Engineer: How does a binder cover exposed hydrophobic side chains while satisfying the charged and polar groups around them? That is the problem at this site on a DUF982 domain-containing protein from the Rhizobium/Agrobacterium group.

The target sequence is: MKQQAESVSVVWPQPVLVRIGYGSSEVVEGPERAIEMLQHRWPSRRGLHYDRAKNACILAAARNSSPHVAREEFIAAALEADVLAH

The starting minibinder is: AAAASRARNRRILRLYKAFLERMRRALRRRKDSPGSREMRRELDEVFARIERVLRDEDSSEEELREAREAFSEFLEEWSSSPEFDELKEDL

Analyst: All structures and outcomes here are computed, not measured. The binder lays helices 1 and 3 against the target's nonpolar I35, I58, L59 and A62, which are bordered by its E32, N55 and N64.

Engineer: What comes of mutating the binder with I12M in helix 1 and E38A in helix 2?

Analyst: This mutant is a better predicted binder and becomes the baseline. Methionine, unbranched and more flexible, rests against target E32 as isoleucine does, while position 38 has no lasting contact either way. The contacts don't reveal which mutation matters.

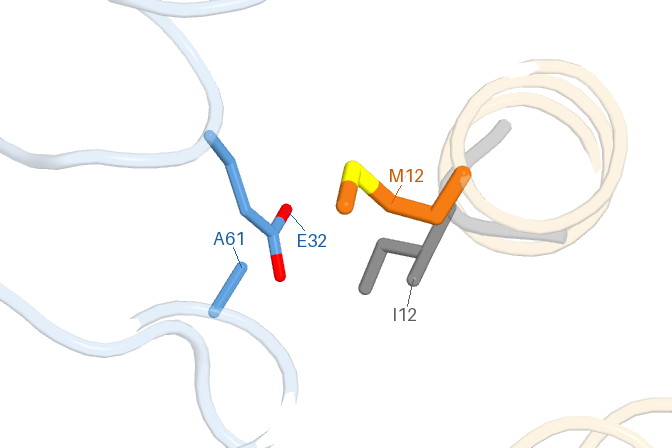
I12M near target E32 and A61, with the old side chain gray, the new one orange and target residues blue. Only one of the repeated predictions is pictured each time, with dashes for its possible hydrogen bonds; the text counts only contacts that most of the models share.

Engineer: And R11A in helix 1, with E73S and S79Q in helix 3?

Analyst: The calculation disfavors them. Alanine gives up R11's salt bridge to target E36, a plausible cost, though not an isolated one. Binder position 73 stays off the target, and 79 only grazes target N64 with either side chain.

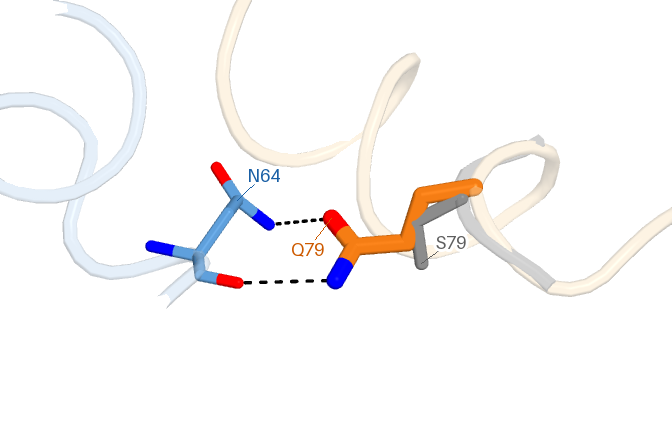
S79Q beside target N64.

Engineer: What about F71H in helix 3?

Analyst: It is expected to hurt badly. F71 sits against target I58 and A62, and the mutant has no reliable placement. That nonpolar patch probably suits a phenyl ring better than a smaller, polar imidazole.

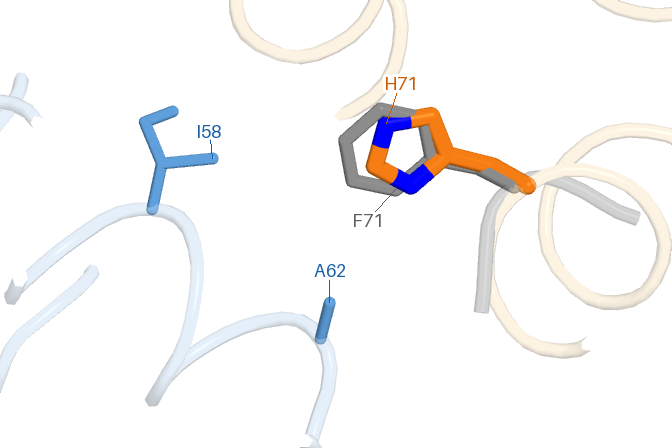
F71H laid onto the baseline pose, with target I58 and A62.

Engineer: How does M12F fare?

Analyst: It makes a far poorer predicted binder. Methionine's packing on target E32 gives way to an uncertain binding arrangement. A rigid ring may not fit where a flexible chain does.

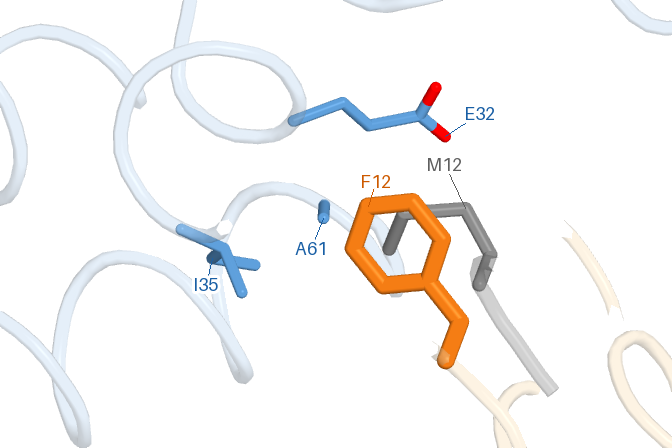
M12F with target E32, I35 and A61.

Engineer: What does R65Y do in helix 3?

Analyst: The calculation is essentially indifferent, so the baseline stays. Arginine brushes target Q4, whereas tyrosine lies against target A5 and E6. The pose shifts and binder E69 gains a salt bridge to target R63, with no net benefit.

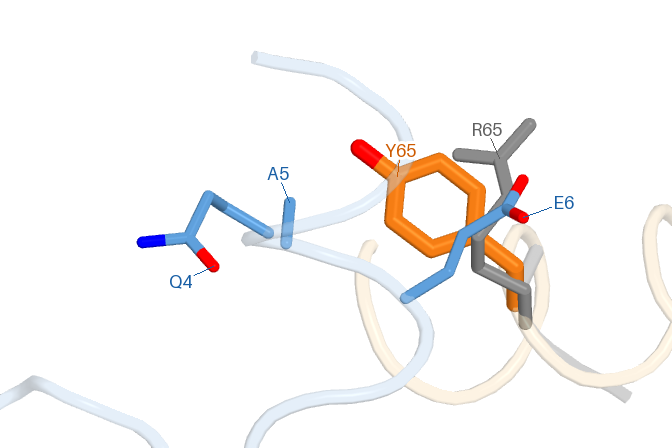
R65Y with target Q4, A5 and E6.

Engineer: Suppose R8M and M12Y in helix 1 come with L91M at the C-terminus?

Analyst: That mutant is strongly disfavored. R8's hydrogen bond to target S9 and salt bridge to target E32 disappear. The binder sits differently, with Y12 against target R52 and E73, and residue 91 skimming target N64 instead of N55. Lost charge or added bulk could be responsible.

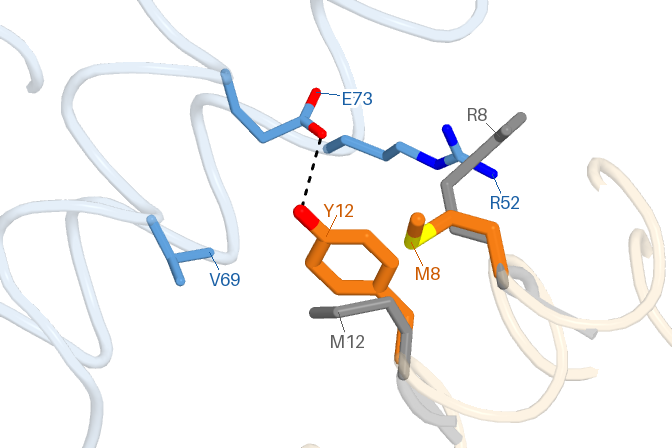
M12Y and R8M with target R52, V69 and E73, the old binder laid onto the new pose.

Engineer: And M23K in helix 1 with S80R in a loop?

Analyst: The pair is expected to hurt greatly. Neither original residue holds a steady target contact, yet the mutant cannot be placed with confidence. Direct contacts don't explain it.

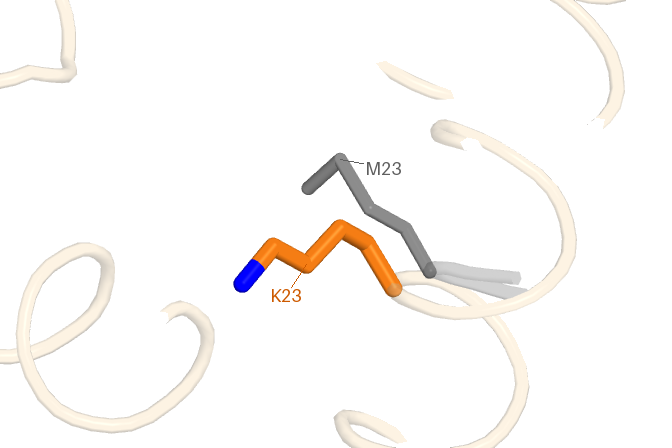
M23K, with no target residue close enough to draw.

Engineer: How about R22S in helix 1 with R65Q?

Analyst: This is a poorer predicted binder. Serine removes a positive charge near target K54, but also R22's hydrogen bond to target N55, and Q65 loses the light touch on target Q4. Binder R8's hydrogen bond to target S9 goes too. These losses may outweigh the relief from repulsion.

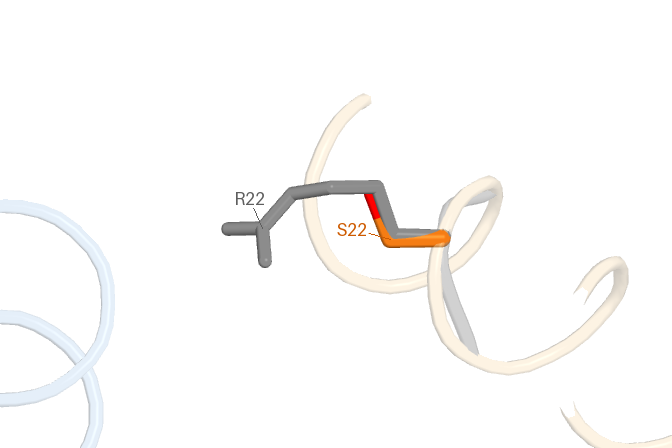
R22S, the old binder laid onto the new pose, with no target residue close enough to draw.

Engineer: What happens with L75K in helix 3?

Analyst: The calculation strongly disfavors it. Leucine nestles against target L59 and N64, while the lysine mutant finds no dependable pose. Burying a charge against the target's leucine is probably costly.

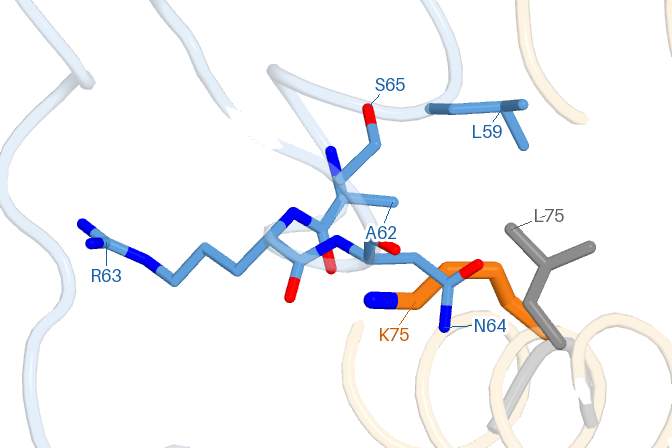
L75K laid onto the baseline pose, with target L59, A62 and N64.

Engineer: What if M12L joins E69Y and L75F in helix 3?

Analyst: Predicted binding is far poorer. With no trustworthy pose, neither M12's packing on target E32 nor L75's on target L59 and N64 has a clear replacement. Binder E69 has no steady contact to lose. Crowding at 75 is one possibility.

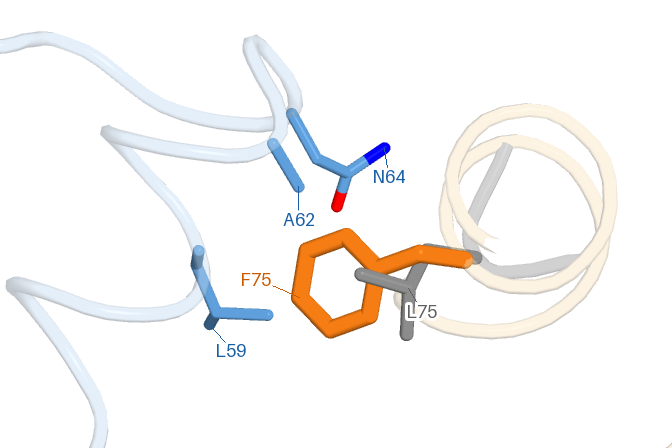
L75F laid onto the baseline pose, with target L59, A62 and N64.

Engineer: And M12E, L75F and E76P together?

Analyst: They are heavily disfavored, and the placement is again uncertain. Glutamate at 12 would face the like-charged target E32, and proline could distort helix 3 where E76 grazes target N64. Neither effect can be separated from that of L75F.

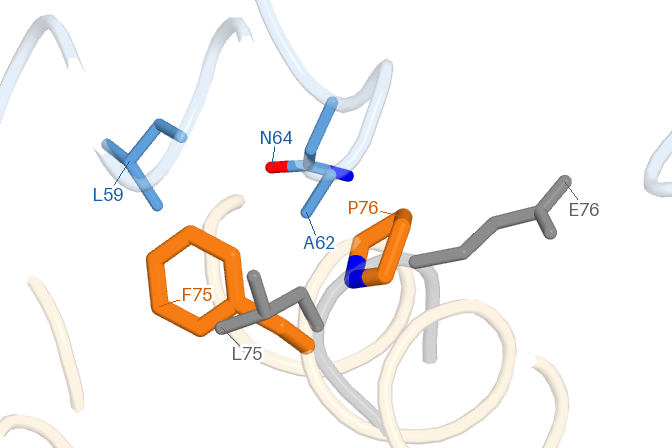
L75F and E76P laid onto the baseline pose, with target L59, A62 and N64.

Engineer: What does Y16E do in helix 1?

Analyst: It is expected to hurt severely. Tyrosine covers target I58, and no convincing complex emerges with glutamate. A short, charged side chain is likely a poor cover for that hydrocarbon surface.

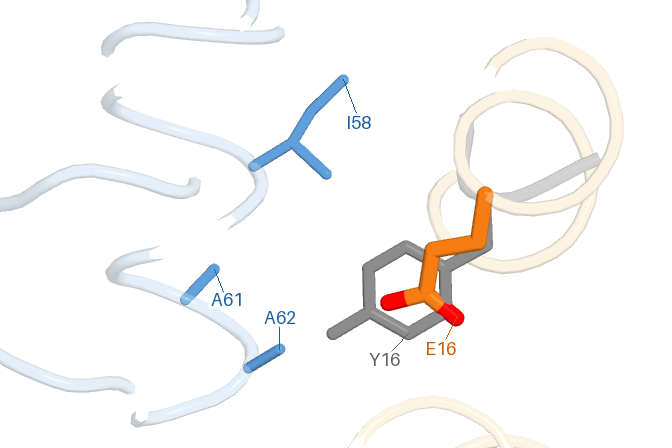
Y16E with target I58, A61 and A62.

Engineer: How do S5E and L15V in helix 1 fare with E76A?

Analyst: They give a far better predicted binder, which becomes the baseline. L15 contacts target I35 and Q39, whereas V15 meets target I35 and I58, both hydrophobic, and binder M12 now reaches I35 as well. The backbone of A76 hydrogen-bonds to target N64, and E5 newly brushes target S7. A snugger nonpolar fit may contribute, but no mutation earns the credit alone.

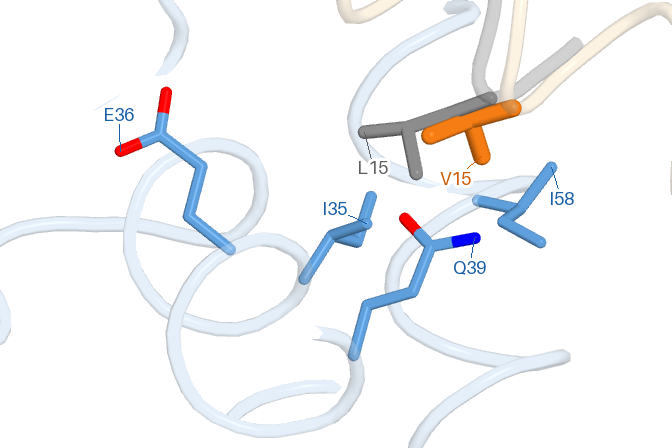
L15V with target I35, E36, Q39 and I58.

Engineer: What about R8N with S72Y in helix 3?

Analyst: The calculation disfavors that pair by a wide margin. Asparagine trades R8's salt bridge with target E32 for a hydrogen bond and loses target S9. Tyrosine leans on target A62 but drops serine's hydrogen bond to its backbone. Either polar loss could matter.

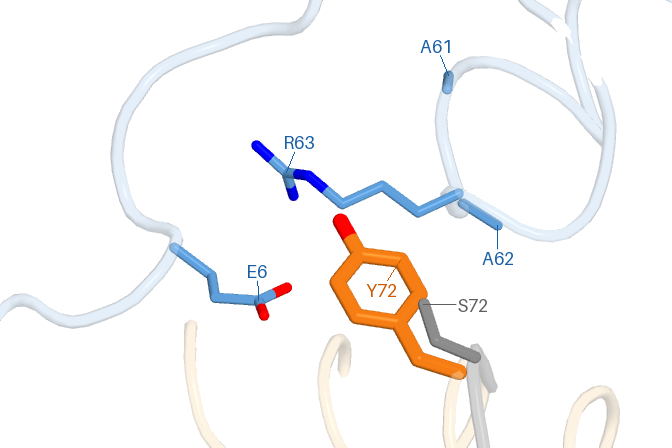
S72Y with target E6, A61, A62 and R63.

Engineer: And M23K and S80R with K88L in helix 4?

Analyst: This mutant is a much poorer predicted binder. Positions 23 and 80 still lack steady target contacts, and L88 gains only a glancing one with target L59, so the interface offers little explanation.

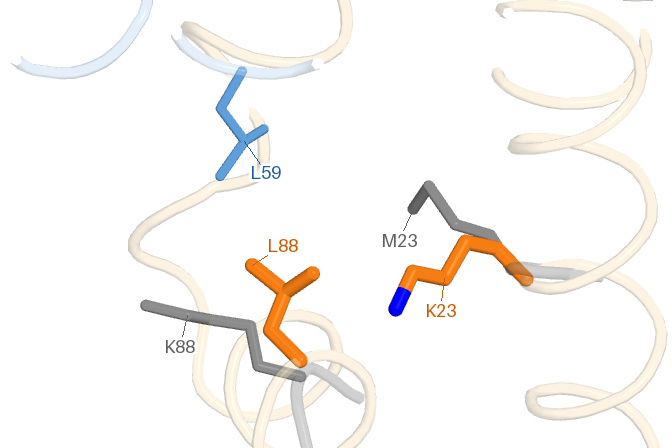
K88L and M23K with target L59.

Engineer: What comes of N9H in helix 1?

Analyst: It is expected to help, and it joins the baseline. Asparagine has no stable contact, while histidine lightly touches target E6 and S7, and binder R8 gains a hydrogen bond to the backbone of S7. The ring may help settle this edge of the interface.

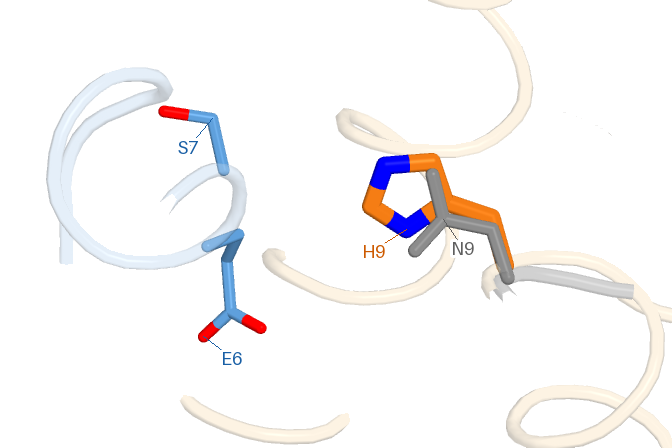
N9H with target E6 and S7.

Engineer: How about S80R alone?

Analyst: The prediction is about level, so it is not carried forward. Neither serine nor arginine engages the target from this loop, which suggests that the accompanying mutations caused the earlier losses.

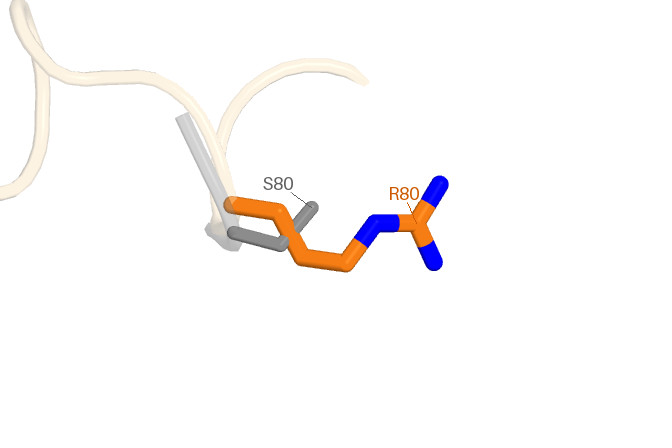
S80R, with no target residue close enough to draw.

Engineer: And M23K with K88L?

Analyst: They are strongly disfavored. Previously without steady contacts, these positions now just skim target N55 and L59, respectively. M23K is common to three much poorer mutants, perhaps because lysine disturbs the binder's own packing, but it never appears alone.

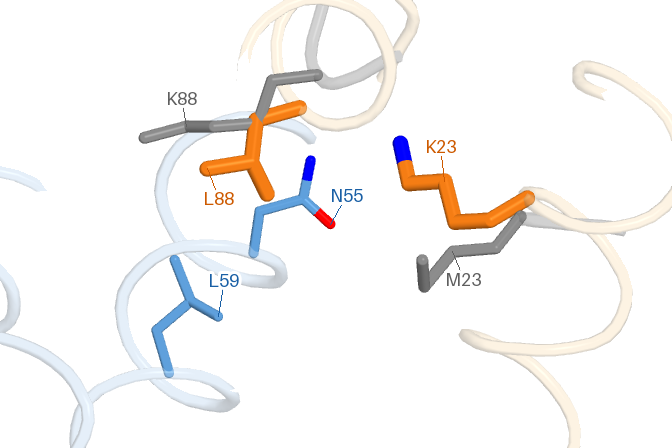
K88L and M23K with target N55 and L59.

Engineer: Which design is best overall?

Analyst: The one carrying S5E, N9H, I12M, L15V, E38A and E76A. It is a far better predicted binder than the start, with a confidently modelled interface.

Its sequence is: AAAAERARHRRMLRVYKAFLERMRRALRRRKDSPGSRAMRRELDEVFARIERVLRDEDSSEEELREAREAFSEFLAEWSSSPEFDELKEDL

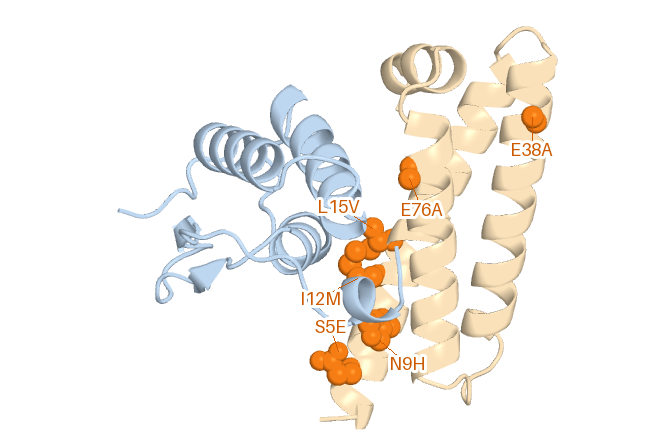
The final complex, target pale blue and binder pale orange, with side chains that differ from the start as orange spheres.

Engineer: So what does this target want from a binder?

Analyst: The predictions favor a nonpolar center. Aromatic Y16, F19 and F71 gather on target I58, flexible M12 and compact V15 cover target I35, and aliphatic L75 meets target L59.

Around it they favor polar partners. Binder R8 and R68 form salt bridges with target E32, R22 hydrogen-bonds to target N55, S72 to target E6 and the A62 backbone, and S79 to target N64. Histidine is preferred to asparagine at binder position 9. The case for F19 and R68 rests on contacts alone.

The predictions argue against glutamate at binder position 16, histidine at 71, lysine at 75 and an aromatic ring at 12. With less certainty, because the mutations come in groups, they also favor keeping arginine at 8 and 22, serine at 72 and methionine at 23.